# Fitting a minibinder to an FR47-like protein

The surface our binder covers is mostly β-sheet, bordered by short loops and a helix. It belongs to an FR47-like protein from Lachnoanaerobaculum, and the sequence may be just one domain.

Here is the target: MKGHAHFFAWRDGEIIGDVSLSGLPRRMNHRAELGITVLKSEWNKGLGSRLLKMAIEYAKSHGIEIINLEVRSDNFRAIHVYEKFGFRKIGTSFAYFKIGDSYIDFDIIYLDLR

And here is the starting 68-residue minibinder: NELDEEESIEEIKEYIRKKMKEEGESDSVIRFFGALLEERGIQTKAEAEELYEQMKEKFKNGKFIKVN

Structure prediction before any mutation:
């Protein structure tokens, strides 16, 4: 129950994006993981930032003190948005995904709301 | 090659679309989930099923925000 939320953005009967906040268990319940998806046709319209703001406000009002997420290291657009909201990089998880013979690195980032 | 373990994203989308229609999901939900599969780099039908099971309740019980 604590720290779990899922919001869907829609326009004209179509889902165009979402944001999720998933609280961690037991002694980690002051933390949550965040995920955002925005349809490519809706990029560069401020929707991602709007969803992120909503998730952060929800987290603050529900006792979440740390938000973390993993983002593709080459997703510079998303990383820029996260940095604008105060997220900081902890490190890189190399070869986080293996797709065929290719590897995709992910940055591990966090937001300290304390 | 003894086995082909990887599938095209198109094959995966079609497989999961049929499953989602059987579950009663709307075309909008199905379309959005397809985009999610691409974003997450899903490579197998099993991975798509796992993600759908995680998302199923959220599609049903999630909160919707209208965007102009």
């Amino acid at each position: 129950m604590k720290g779990h939320a899922h919001f869907f953005a829609w326009r004209d009967g179509e889902i165009i994006g979402d944001v999720s906040l998933s609280g961690l268990p037991r002694r980690m319940n002051h933390r949550a993981e965040l995920g955002i998806t925005v349809l490519k046709s809706e990029w560069n319209k401020g929707l991602g930032s709007r969803l992120l703001k909503m998730a952060i406000e929800y987290a603050k009002s529900h006792g979440i003190e740390i938000i973390n997420l993993e983002v593709r290291s080459d997703n510079f657009r998303a990383i820029h948005v996260y940095e604008k909201f105060g997220f900081r990089k902890i490190g890189t998880s190399f070869a986080y995904f293996k797709i065929g013979d290719s590897y995709i690195d992910f940055d591990i980032i966090y937001l300290d709301l304390r | 090659n003894e086995l082909d373990e990887e599938e095209s994203i198109e094959e995966i989308k079609e497989y999961i679309r049929k499953k989602m229609k059987e579950e009663g999901e709307s075309d909008s939900v199905i379309r959005f989930f397809g985009a999610l599969l691409e974003e997450r780099g899903i490579q197998t039908k099993a991975e798509a099923e796992e993600l759908y099971e995680q998302m199923k309740e959220k599609f049903k019980n999630g909160k919707f925000i209208k965007v102009n």

Every structure and every verdict on binding here comes from computation, not experiment.

The binder lays its second and third helices across the sheet and pairs a short strand with the sheet's edge. Each round makes substitutions in the binder and compares the result with the reference, the best design up to that point.

## Ser28→Asn and Asn68→Asp

Binder Ser28, in the second helix, touches target Glu14 and hydrogen-bonds to the backbone of Ile15. Terminal Asn68 only grazes target Arg11.

The pair ranks about level with the reference, which stays. Asn28 rests against Ile15 without the hydrogen bond, and Asp68 still only grazes Arg11, probably too loosely for its charge to help.

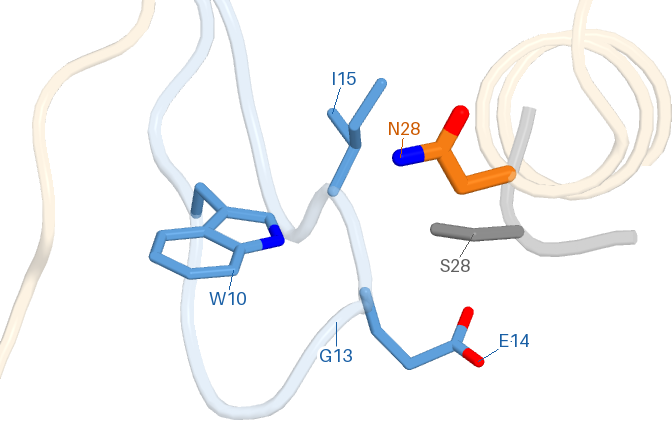
Ser28→Asn beside target Glu14 and Ile15, with the old side chain gray, the new one orange and target residues blue. Each close-up shows one of several predicted models, with close polar atoms joined by dashes; a bond that most other predictions lack is treated as absent in the text.

## Gln43→Glu and Ile65→Gln

Binder Gln43 brushes the target's Lys98–Gly100 stretch. Ile65, on the binder's strand, lies against target Phe7 and Met54 and makes backbone hydrogen bonds with Phe8 and Trp10.

This design ranks worse and is dropped. It cannot be placed reliably, so we have no new contacts to read. Polar glutamine may suit that greasy patch poorly, but the substitutions are not tested separately.

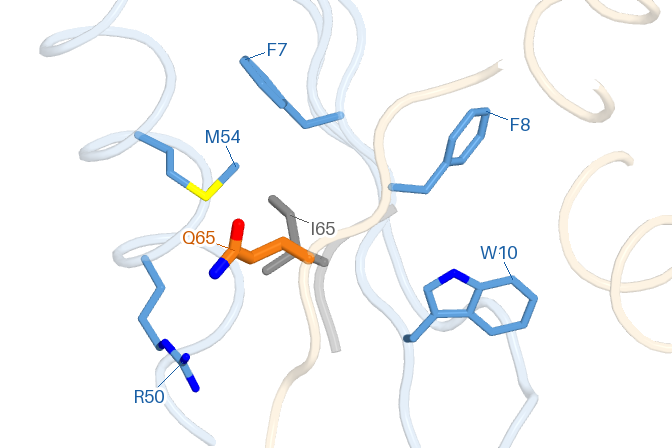
Ile65→Gln near target Phe7 and Met54.

## Met55→Arg

Binder Met55, in the third helix, leans on target His6 and Phe8.

Arginine is predicted to strengthen binding greatly, and becomes part of the reference. It forms a salt bridge with target Asp18 and a hydrogen bond with Thr37. Its long, positively charged side chain probably satisfies polar groups that methionine leaves unpartnered. Meanwhile, binder Val29 gains contact with Phe8.

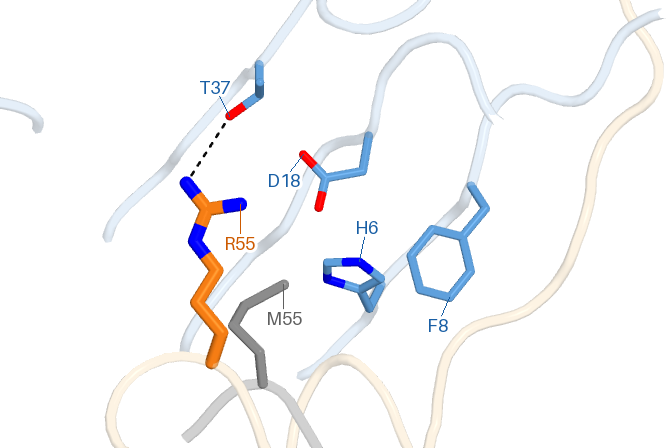
Met55→Arg among target His6, Phe8, Asp18 and Thr37.

## Val29→Gly and Phe32→Leu

Both positions lie in the second helix. Val29 touches target Phe8 and Ile15, while Phe32 spans those residues plus Gly17, Asp18, Thr37 and Leu39.

Together they are expected to reduce affinity sharply, and we discard them. Gly29 hardly reaches Ile15, and Leu32 gains target Val38 but loses Phe8 and Ile15. Shrinking both side chains probably uncovers the hydrophobic center, and glycine may also loosen the helix.

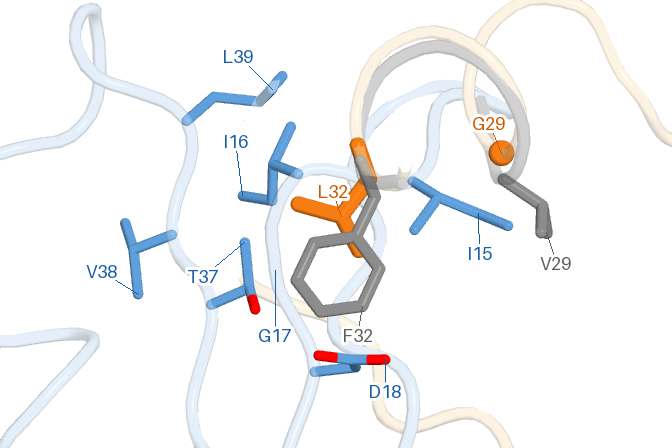
Val29→Gly and Phe32→Leu near target Ile15, Gly17 and Thr37, with the old binder laid onto the new pose.

## Ala35→Ile and Lys63→Tyr

Binder Ala35 meets target Leu39. Lys63 touches target Phe7, and its backbone pairs with His6 and Phe8.

The variant ranks worse, so the reference stands. Both new residues keep the same partners, and the contacts do not explain the decline.

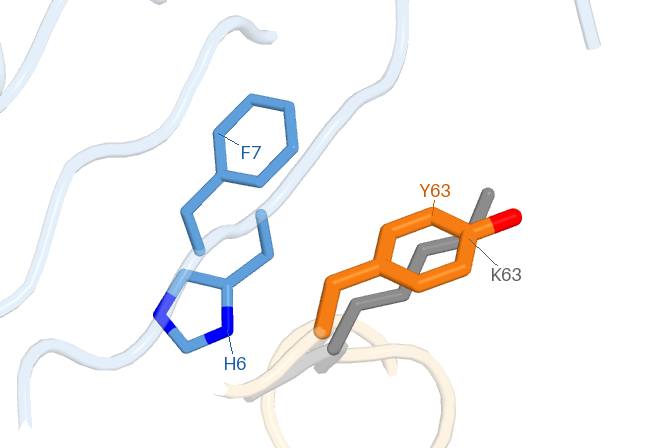
Lys63→Tyr alongside target His6 and Phe7.

## Glu39→Asp and Phe64→Leu

Binder Glu39 touches target Leu39 and Lys40, hydrogen-bonding to the lysine's backbone. Phe64 sits against target Phe8, Trp10 and Ile15.

This combination is expected to enhance affinity, and we carry both forward. Asp39 gives up Leu39 but keeps the hydrogen bond and adds one from its own backbone to Lys40. Leu64 retains the phenylalanine's partners. Shorter side chains with similar chemistry may fit more snugly, though neither can take the credit alone.

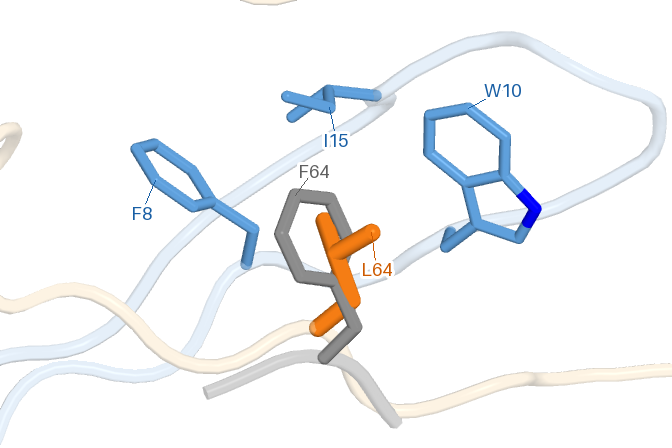
Phe64→Leu against target Phe8, Trp10 and Ile15.

## Phe32→Met and Gln43→Met

Binder Phe32 still spreads across the sheet from target Phe8 to Leu39, and Gln43 now touches target Ile99.

Binding is predicted to weaken greatly, and neither is kept. Met43 stays on Ile99, while Met32 gains Ile16 but loses Phe8 and Asp18. Binder Ala35 and Leu36 also lose their contacts. A flexible chain may be a poor replacement for a flat ring, especially over target Gly17, where no side chain interrupts the surface.

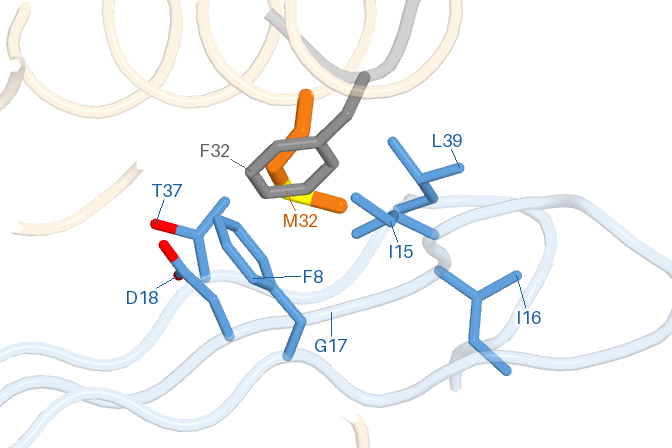
Phe32→Met over target Phe8, Ile15, Gly17 and Thr37.

## Leu64→Asn

Binder Leu64 occupies the cluster of target Phe8, Trp10 and Ile15.

Asparagine ranks far worse, so leucine remains. Asn64 hydrogen-bonds to Trp10 but lets go of Phe8 and Ile15, and binder Val29 and Phe32 lose Phe8 too. The polar bond apparently cannot repay the lost hydrophobic packing.

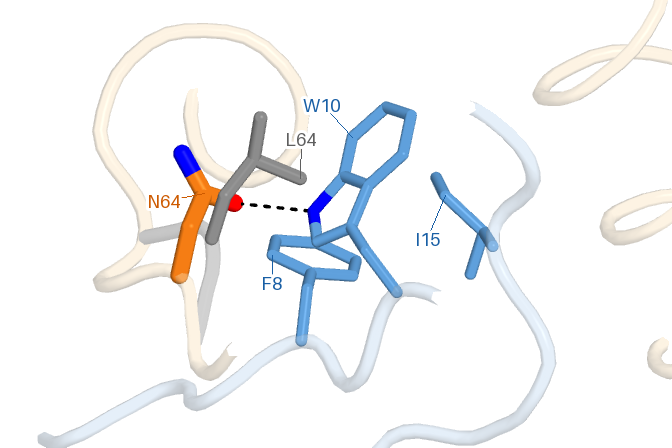
Leu64→Asn beside target Phe8, Trp10 and Ile15.

## Ile65→Pro and Val67→Ile

The backbone of binder Ile65 pairs with target Phe8 and Trp10. Val67 continues the pairing with Trp10 and touches Ala9 and Arg50.

We expect a large reduction in affinity, and set both aside. The side chains keep their partners, but both positions lose their backbone hydrogen bonds, and binder Lys63 loses its bond to Phe8. Proline, lacking an amide hydrogen, is the likelier cause of the unzipping.

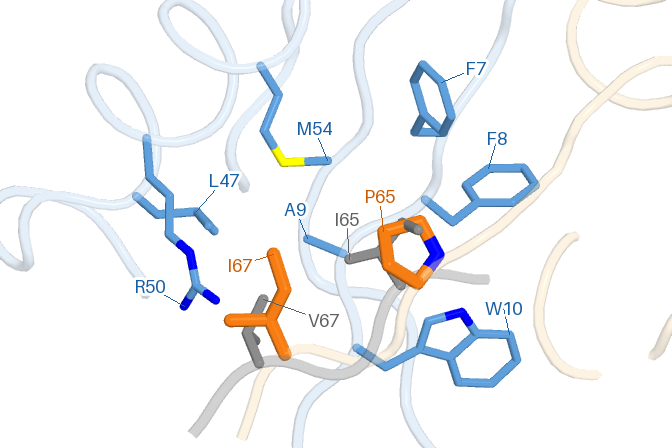
Ile65→Pro and Val67→Ile along target Phe7, Phe8, Ala9 and Trp10.

## Gln43→Asp

From a binder loop, Gln43 touches target Ile99.

Predicted binding is essentially unchanged, as is the reference. Asp43 has no consistent partner on the target, suggesting that this peripheral contact contributes little.

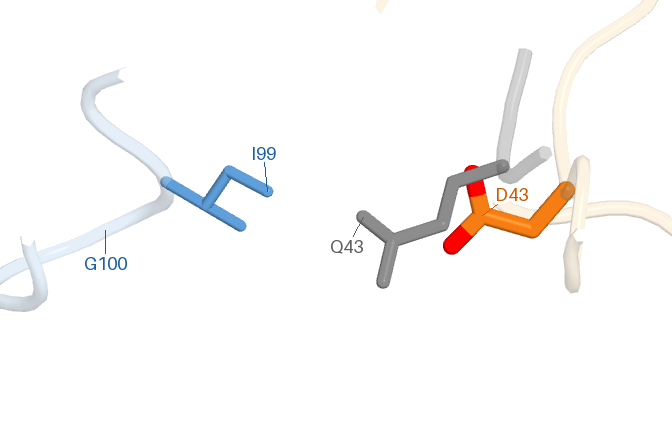
Gln43→Asp near target Ile99 and Gly100.

## Phe32→Leu and Leu64→Trp

Binder Phe32 and Leu64 share target Phe8 and Ile15. Here one shrinks while the other grows.

The result ranks far worse and is rejected. No dependable binding arrangement emerges, so we can only guess that tryptophan crowds its site or leucine underfills its own.

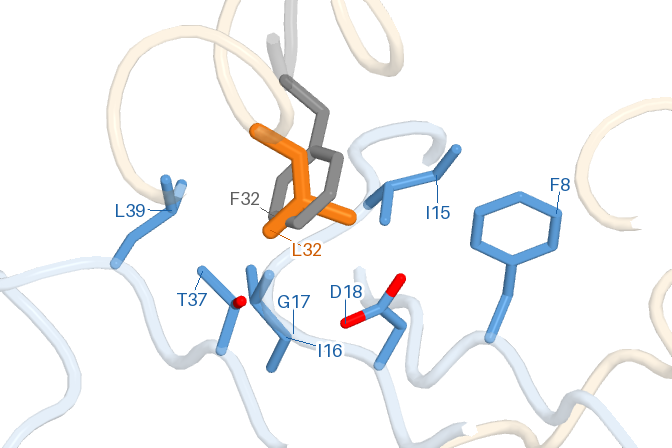
Phe32→Leu near target Phe8, Ile15 and Gly17.

## Asp39→Phe and Lys58→Arg

Binder Asp39 hydrogen-bonds with target Lys40. Lys58 touches target His6 and Ser20, and its backbone bonds to His6.

These substitutions are predicted to weaken binding substantially, and we leave them behind. Phe39 trades Lys40 for target Trp43, while Arg58 merely touches His6. Binder Val29 and Phe32 also lose Phe8, so giving up polar anchors may unsettle the center.

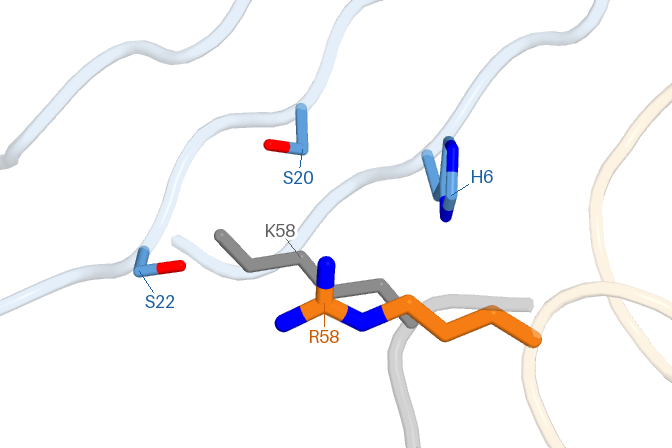
Lys58→Arg near target His6, Ser20 and Ser22.

## Ala35→Thr and Leu64→Lys

Binder Ala35 rests on target Leu39, and Leu64 on Phe8, Trp10 and Ile15.

A steep reduction in affinity is expected, so the reference holds. The binder settles in a different position. Thr35 adds target Thr37, but Lys64 keeps only Trp10. The resemblance to Asn64 suggests that a polar group in the hydrophobic cluster is again the trouble.

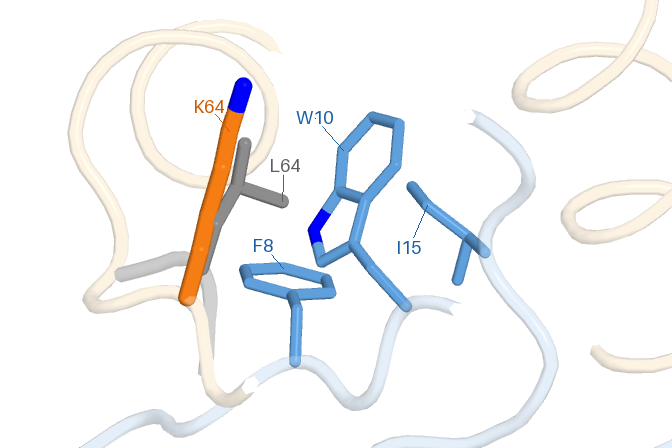
Leu64→Lys beside target Phe8, Trp10 and Ile15.

## Phe32→Met and Glu47→Ile

Binder Phe32 covers the middle of the sheet, while Glu47, in the third helix, skims target Lys98–Gly100.

This pair ranks much worse and is not retained. Ile47 finds no lasting contact, and Met32 again loses target Phe8 and Asp18. The same pattern with a different companion substitution points toward the missing ring, without proving it.

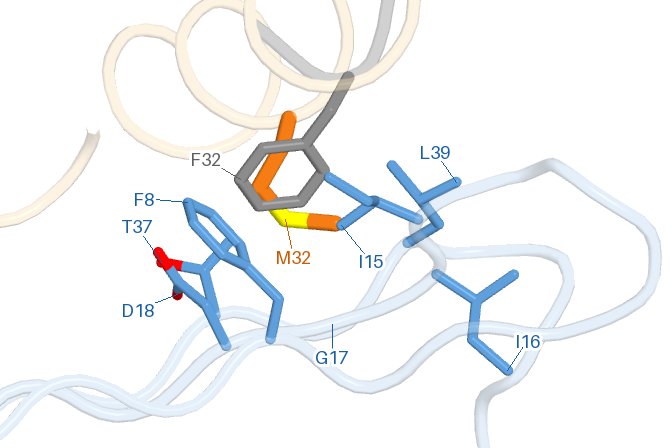
Phe32→Met among target Phe8, Ile15, Gly17 and Asp18.

## Asp39→Gly and Lys58→Arg

We return to binder Asp39, bonded to target Lys40, and Lys58, lying against His6 and Ser20.

The prediction is much weaker binding, and we keep the reference. Arg58 holds His6 and hydrogen-bonds to Ser20, but Gly39 disengages, and binder Arg55 loses its bond to target Thr37. Losing the Lys40 anchor could explain both declines involving Asp39, although Arg58 is present each time.

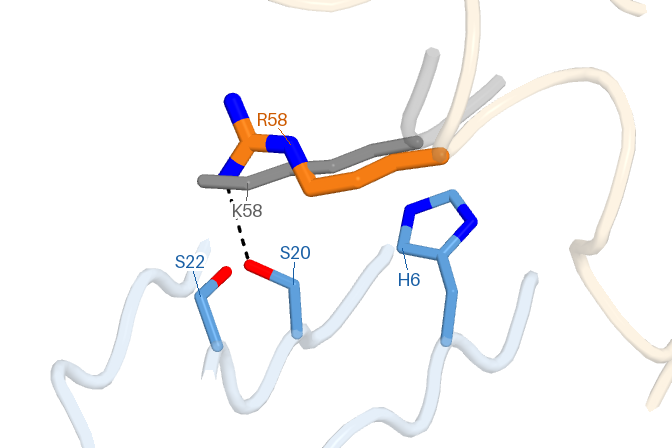
Lys58→Arg with target His6, Ser20 and Ser22.

## Val29→Ala

Binder Val29 sits against target Phe8.

Alanine is expected to reduce affinity considerably, so valine stays. Ala29 only brushes target Ile15, while binder Phe32 loses Phe8 and Phe59 loses His6. Valine's branches probably support the surrounding packing, which also fits the earlier glycine result.

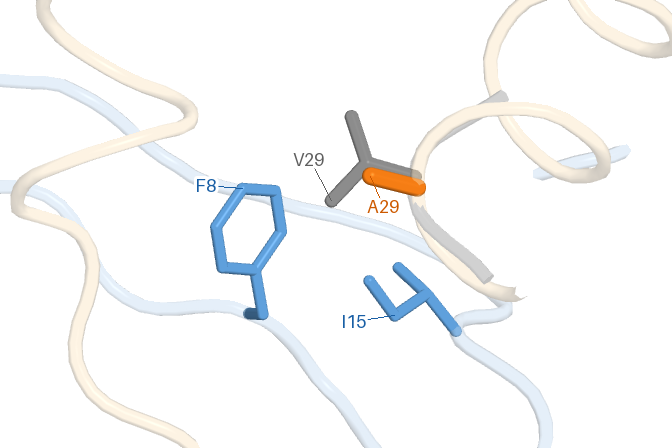
Val29→Ala near target Phe8 and Ile15.

## What this target wants

The best design carries Met55→Arg, Glu39→Asp and Phe64→Leu. It ranks far better than the start, and its interface is modelled with confidence.

Its sequence is: NELDEEESIEEIKEYIRKKMKEEGESDSVIRFFGALLEDRGIQTKAEAEELYEQRKEKFKNGKLIKVN

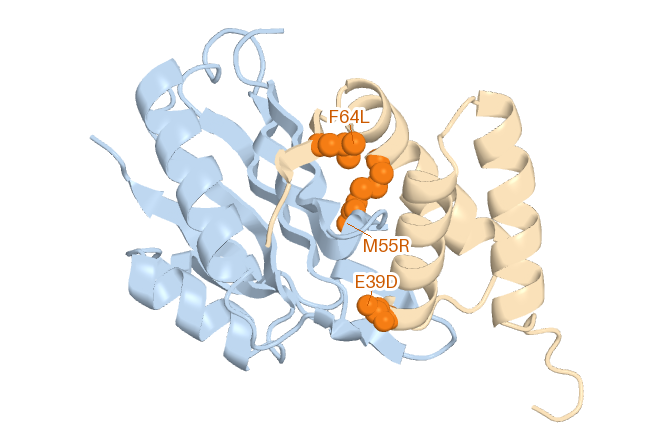
The final complex, with the target pale blue, the binder pale orange and side chains that differ from the start as orange spheres.

The predictions favor a hydrophobic center over target Phe8, Trp10 and Ile15, supplied by binder Val29, Leu64 and probably the aromatic ring of Phe32. Around it, they favor binder Arg55 reaching target Asp18 and Thr37 and, less certainly, Asp39 bonding to Lys40. Binder positions 63, 65 and 67 should stay paired with the sheet's edge, with a nonpolar side chain at 65 facing target Phe7 and Met54.

They argue against shrinking binder position 29 or putting polar groups at 64. On evidence from paired substitutions, they also discourage replacing the ring at 32 or placing proline in the strand. Binder positions 28, 43 and 68 look more forgiving, though the changes tried there bring no predicted gain.